# A minibinder against acyl carrier protein

The target, acyl carrier protein from Gammaproteobacteria: MSEHQKIIYDTLRRVAEEEGLQIGTISDSSALIDMLGFRSLHIARILAILEIEFSYDPFASGDVPITGLRTVGDLCAAYER

The starting 69-residue binder: SIEEYLKDLSELMEFDKMIYKSKEEALKVLRKLKQMVKEIPDESEEIINEKKEIMKQIEELEEEVKKNQ

Predicted starting complex, target first:
């Protein structure tokens, strides 16, 4: 598991815990909304935290739409490069 | 889906209940929400009007966050 993947997984667990969500096992194939139960506000918070952690916002240019993210793997891929 | 984002975004009343670690985090959350709204296609007058209402609410929340320490 890569370092940034570990940080992303930890952030998902942190937000779920703080927001009172009971998420199950997390894998790259896990759907953020349909399987893990995150809502738009939770996703926005996850992205805000990751931007701070990585000092990088892959969504700023609009080339990668936030609403196009479906899975944890999609999220991880956005921060590659 | 995009429709799921629009439905969730119309319920921004829960923003005030979330505990953010910092003003920086709160403002970034609001910036991400604005981007999500802008990404929703303007497929109908109803959607266009709903997006306008949501954007206005986000901007008001931004002012609240900037005003608070």
């Amino acid at each position: 598991m890569s370092e940034h993947q570990k940080i992303i997984y930890d952030t998902l667990r942190r937000v779920a815990e703080e927001e009172g969500l009971q998420i199950g096992t997390i894998s790259d194939s896990s759907a953020l909304i349909d399987m893990l139960g995150f809502r738009s506000l939770h996703i926005a918070r996850i992205l805000a935290i990751l931007e701070i952690e990585f000092s990088y916002d892959p969504f700023a240019s609009g080339d990668v739409p936030i609403t196009g993210l479906r899975t944890v793997g999609d999220l991880c891929a956005a921060y590659e490069r | 889906s995009i429709e799921e984002y629009l439905k969730d975004l119309s319920e921004l009343m829960e923003f005030d209940k979330m505990i953010y670690k910092s003003k920086e985090e709160a403002l970034k959350v609001l910036r991400k929400l604005k981007q999500m709204v802008k990404e929703i296609p303007d497929e109908s007058e109803e959607i266009i009007n709903e997006k306008k209402e949501i954007m206005k609410q986000i901007e008001e929340l931004e002012e609240e966050v900037k005003k608070n320490q």

The site centres on the target's helix from Ser40 to Ile52 and its neighbouring Pro65–Thr67 stretch, a largely hydrophobic surface edged by target Arg39, Arg45, Glu51 and Asp57. The binder lays its third helix across it, supported by the first two helices and their loops. All structures and binding effects here are predictions, not experimental findings. Residues belong to the binder unless assigned to the target.

## Serine in place of Asp8, phenylalanine in place of Glu11, glutamate in place of Lys32

By the model's reckoning, this variant is a far weaker binder than the starting design, our first incumbent. It cannot be placed reliably. The original residues form salt bridges with target Arg39, Glu51 and Asp57, and Glu32 would probably repel the latter two.

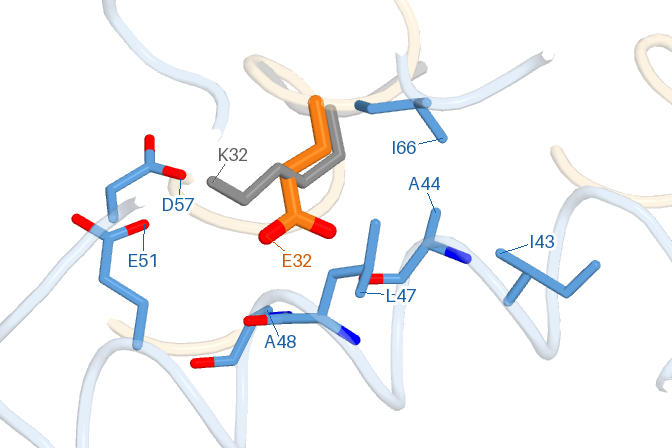
Glutamate (orange) in place of Lys32 (gray), overlaid on the earlier pose near target Glu51 and Asp57 (blue). Dashes in these pictures mark polar contacts in a single prediction; some don't hold up in repeat predictions, and the text doesn't count them.

## Histidine in place of Glu24, alanine in place of Met36, arginine in place of Glu39

Here the prediction is much worse binding, again without a trustworthy pose. Alanine presumably cannot fill Met36's space against target Ile43, Ala44 and Ile66, nor arginine accept Glu39's hydrogen bonds.

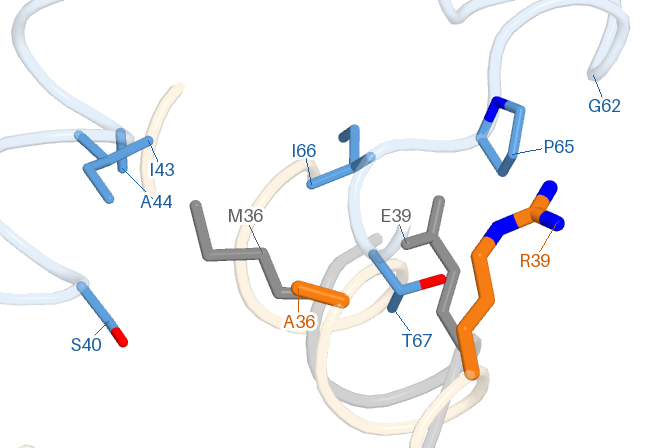
Arginine in place of Glu39 and alanine in place of Met36, near target Ile66.

## Valine in place of Ile2, methionine in place of both Leu33 and Glu39

The model says these substitutions greatly weaken the interface. Met39 touches target Pro65 but cannot reproduce the hydrogen bonds to target Ile66 and Thr67. Val2 loses target Thr67, and Met33 loses target Ala44.

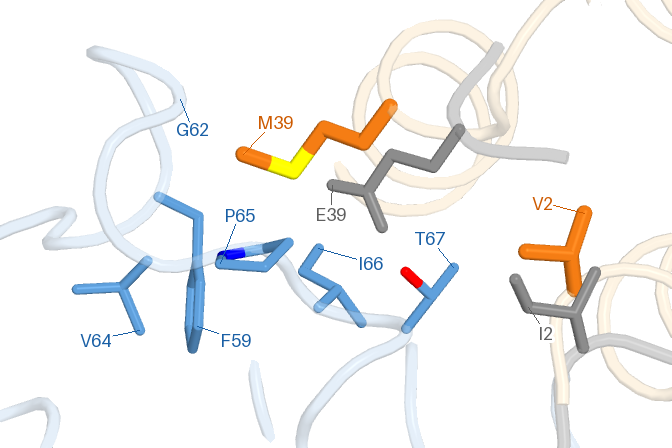
Met39 and Val2 substitutions, with target Pro65, Ile66 and Thr67.

## Threonine in place of Ile2, leucine in place of Phe15, arginine in place of Glu25

The thing to know is that this set weakens the predicted interaction. Arg25 turns a salt bridge with target Arg45 into a likely repulsion, while the smaller Thr2 and Leu15 lose target Thr67 and Leu41, respectively.

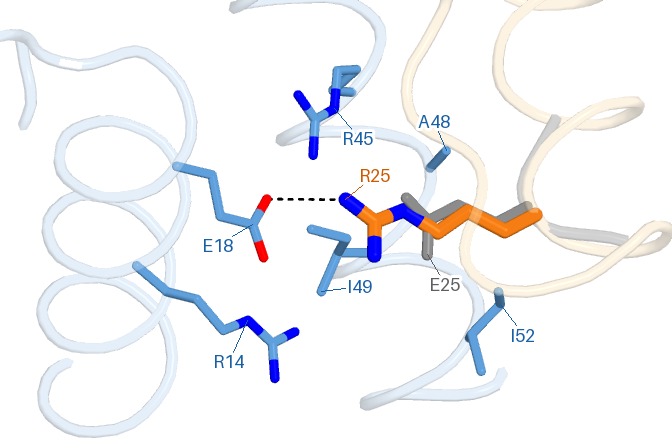
Arginine in place of Glu25, near target Arg14 and Arg45.

## Leucine in place of Asp8, lysine in place of Glu24, asparagine in place of Glu39

Bearing these substitutions, the binder is expected to bind less strongly. Leu8 forfeits the salt bridge to target Arg39 and hydrogen bonds to target Ser40. Lys24 leaves target Ile52, and the shorter Asn39 hydrogen-bonds to target Ile66's backbone but no longer to target Thr67.

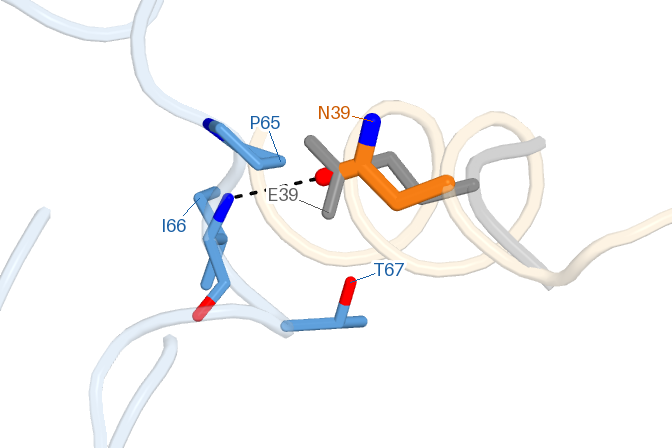
Asparagine in place of Glu39, near target Ile66 and Thr67.

## Lysine in place of Ile19, phenylalanine in place of Tyr20, glutamate in place of Lys21

With this loop, the modelled binder may well bind more avidly, and all three substitutions carry forward. Positions 19 and 20 retain their backbone hydrogen bond and packing with target Arg45. Lys21 paired with target Glu18 but lay against target Arg14, whereas Glu21 makes no persistent contact here. Relief of that like-charge encounter may contribute.

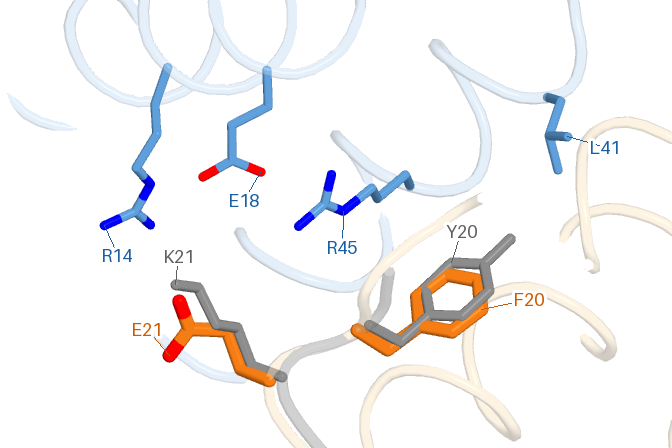
Glu21 and Phe20 substitutions, with target Arg14, Glu18 and Arg45.

## Leucine in place of Asp8, tyrosine in place of Phe15, arginine in place of Lys32

The model reckons this variant a weaker binder than the new incumbent. Arg32 preserves both salt bridges but loses target Ile66. Leu8 again surrenders aspartate's polar contacts, and Tyr15 only grazes target Leu41.

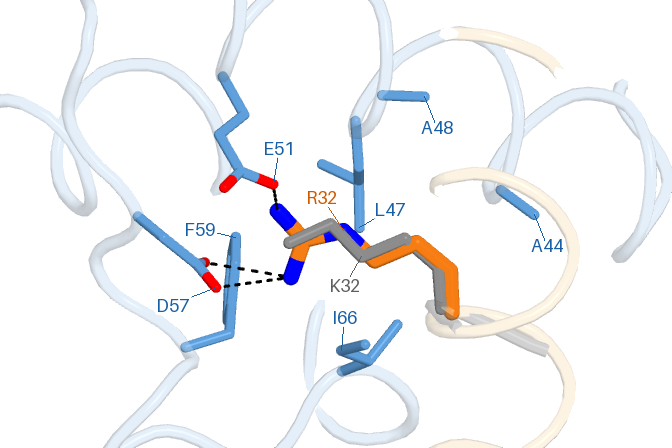
Arginine in place of Lys32, near target Glu51, Asp57 and Ile66.

## Isoleucine in place of Glu25, arginine in place of Lys28, methionine in place of Leu33

The story here is worse predicted binding. Uncharged Ile25 cannot pair with target Arg45. Arg28 still bridges to target Glu51 without packing against it, and Met33 again loses target Ala44.

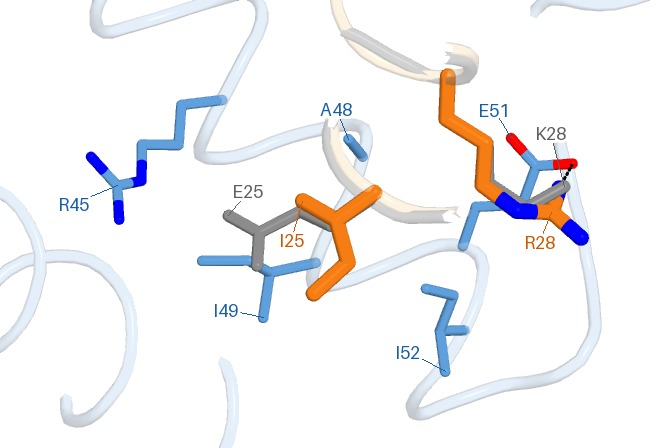
Arg28 and Ile25 substitutions, with target Arg45, Glu51 and Ile52.

## Serine in place of Glu14, leucine in place of Lys32, phenylalanine in place of Met36

According to the model, this combination weakens the interface. Leu32 meets target Leu47 and Ala48 but gives up lysine's salt bridges and its reach to target Ala44 and Ile66. Phe36 loses target Ile43 and Ala44, perhaps because a rigid ring fits less readily than methionine.

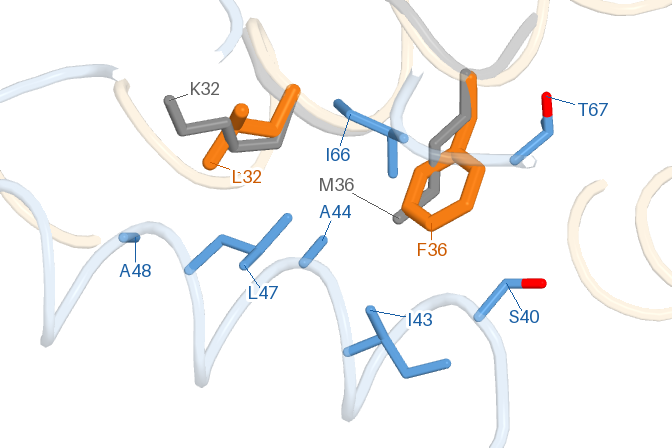
Leu32 and Phe36 substitutions, with target Ile43, Leu47 and Ile66.

## Aspartate in place of Leu9, proline in place of Met18, glutamine in place of Val29

The main point is a greatly weakened computed interaction, with no dependable pose. All three original side chains pack against the target's Ser40–Arg45 stretch. Polar replacements may be costly to bury there, and proline may distort the loop.

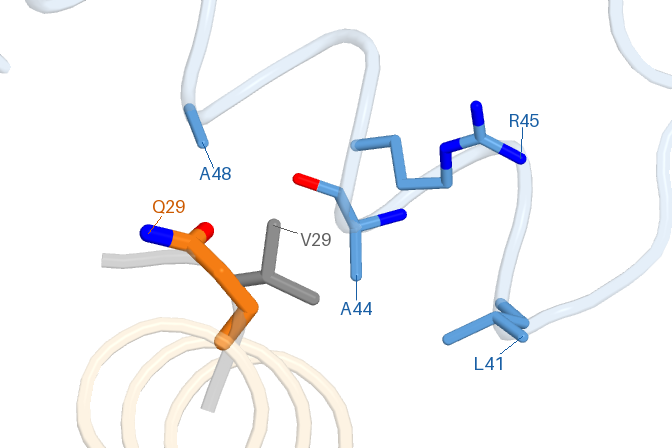
Glutamine in place of Val29, near target Ala44 and Arg45.

## Glutamine in place of Glu24, leucine in place of Lys28, asparagine in place of Glu39

So substituted, the binder is predicted to bind less strongly. Leu28 keeps its packing against target Ala48 and Ile52 but cannot form the salt bridge to target Glu51. Asn39 again lacks the hydrogen bonds to target Thr67.

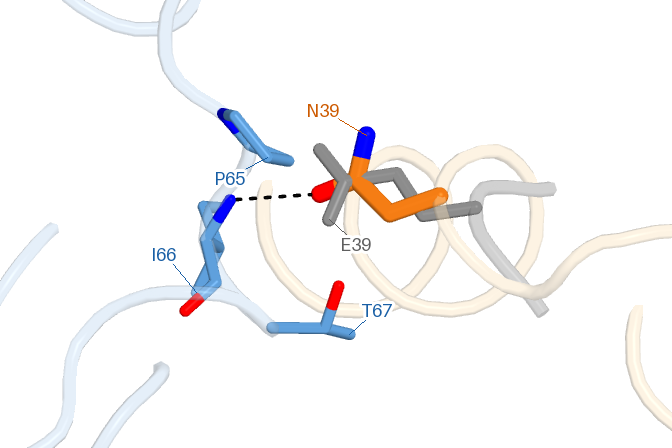
Asparagine in place of Glu39, beside target Pro65, Ile66 and Thr67.

## Threonine in place of Asp8, arginine in place of Lys28, phenylalanine in place of Met36

With these changes, the modelled binder may well bind less avidly. Thr8 hydrogen-bonds to target Ser40 but offers target Arg39 no charge, and Phe36 again misses target Ile43 and Ala44. Arg28 retains lysine's contacts, making it a less obvious suspect.

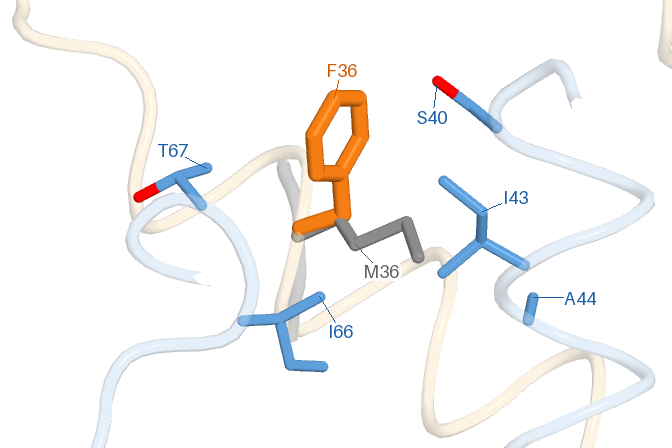
Phenylalanine in place of Met36, near target Ile43, Ile66 and Thr67.

## Tyrosine in place of both Phe20 and Glu25, histidine in place of Leu33

The model finds a much weaker interface. Tyr20 disengages from target Arg45, and Tyr25 trades the salt bridge to that arginine for a hydrogen bond. His33 keeps leucine's partners, target Leu41 and Ala44, but its polarity may suit them poorly.

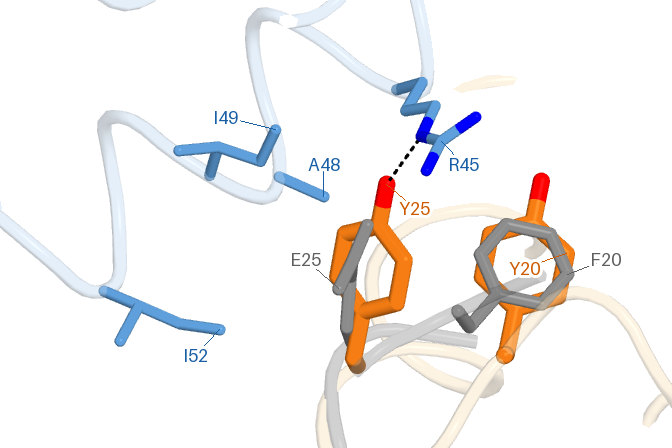
Tyr25 and Tyr20 substitutions, with target Arg45 and Ile49.

## Alanine in place of Ser10, glycine in place of Met13, phenylalanine in place of Lys32

The thing to know is that this set strengthens the predicted interaction, and all three substitutions join the incumbent. Phe32 sacrifices the salt bridges but keeps target Ala44, Leu47 and Ile66, adding packing against target Ala48 and Asp57. A broad ring plausibly covers this patch better than lysine or leucine. Positions 10 and 13 have no lasting target contact before or after, though indirect contributions remain possible.

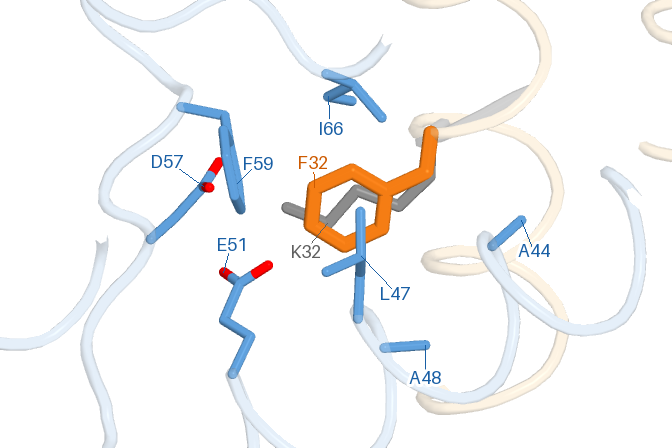
Phenylalanine in place of Lys32, among target Ala44, Leu47, Ala48 and Ile66.

## Lysine in place of Leu9, arginine in place of Lys28, valine in place of Leu33

Carrying these substitutions, the binder is expected to bind less strongly than the new incumbent. Lys9 loses target Ser40, and the shorter Val33 scarcely reaches target Leu41 and Ala44. Arg28's partners are unchanged, so lost packing seems the likelier cause.

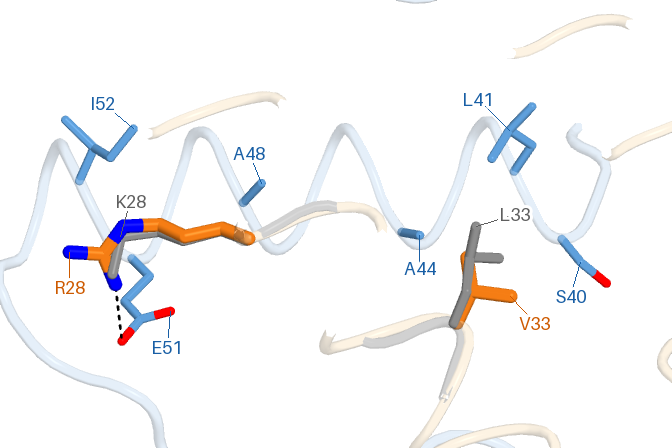
Arg28 and Val33 substitutions, with target Leu41, Ala44 and Glu51.

## Threonine in place of Asp8, tryptophan in place of Lys19, histidine in place of Lys28

This variant may well bind far less avidly, the model suggests. Thr8 and His28 lose the salt bridges to target Arg39 and Glu51, respectively. Trp19 preserves the backbone hydrogen bond to target Arg45, but neighbouring Phe20 stops packing there.

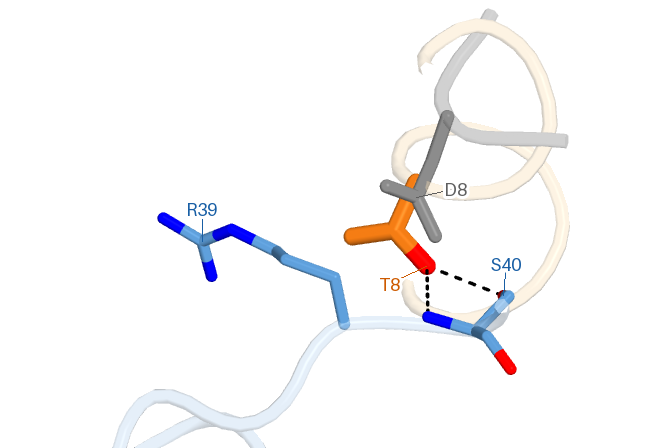
Threonine in place of Asp8, beside target Arg39 and Ser40.

## Proline in place of Lys19, lysine in place of Phe32, glutamine in place of Glu39

By the model's reckoning, this variant binds far more weakly than the incumbent. Lys32 regains its salt bridges at the expense of the ring's broader packing. Gln39 keeps the backbone hydrogen bonds but loses the one to target Thr67's side chain. Pro19 loses no contact, so the contacts reveal no cost there.

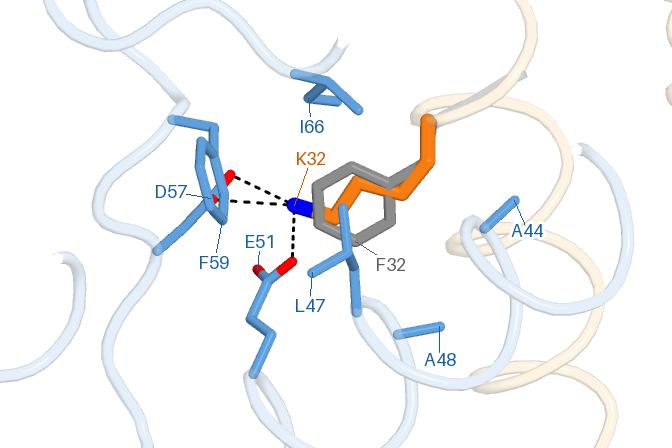
Lysine in place of Phe32, near target Leu47, Glu51 and Asp57.

## The final design and what the target wants

The best design combines Ala10, Gly13, Lys19, Phe20, Glu21 and Phe32: SIEEYLKDLAELGEFDKMKFESKEEALKVLRFLKQMVKEIPDESEEIINEKKEIMKQIEELEEEVKKNQ

It is predicted to bind far better than the start, with a confidently modelled interface. In this complex Glu21 forms a salt bridge with target Arg14, while Arg31 pairs with target Glu51 and Asp57, Lys32's former partners.

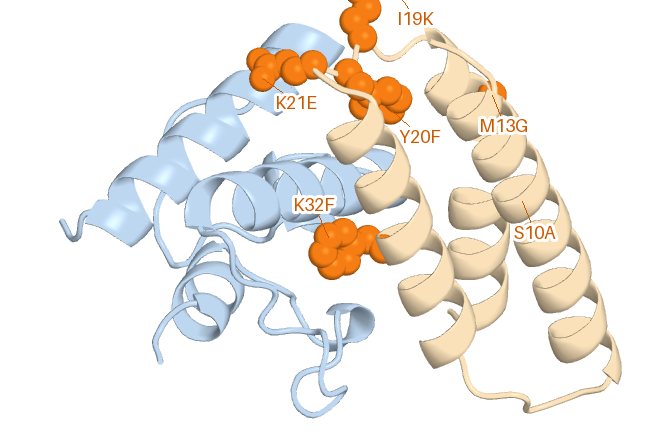
The final complex, with the target pale blue, the binder pale orange and substituted side chains as orange spheres.

Because substitutions always come in threes, individual preferences are inferences. The predictions favor a hydrophobic face on the third helix: compact Val29, aromatic Phe32, aliphatic Leu33 and flexible Met36, supported by Leu9, Phe15, Met18 and Phe20. Around it they favor complementary charges: Asp8 and Glu11 for target Arg39, Glu21 for target Arg14, Glu25 for target Arg45, and Lys28 and Arg31 for target Glu51. Position 39 appears to need glutamate's reach and hydrogen bonding to target Ile66 and Thr67.

The predictions disfavor combinations that remove the charges at 8, 25, 28 or 39, shrink the central side chains or make them polar, put a ring at 36, or set a positive charge against the target's arginines.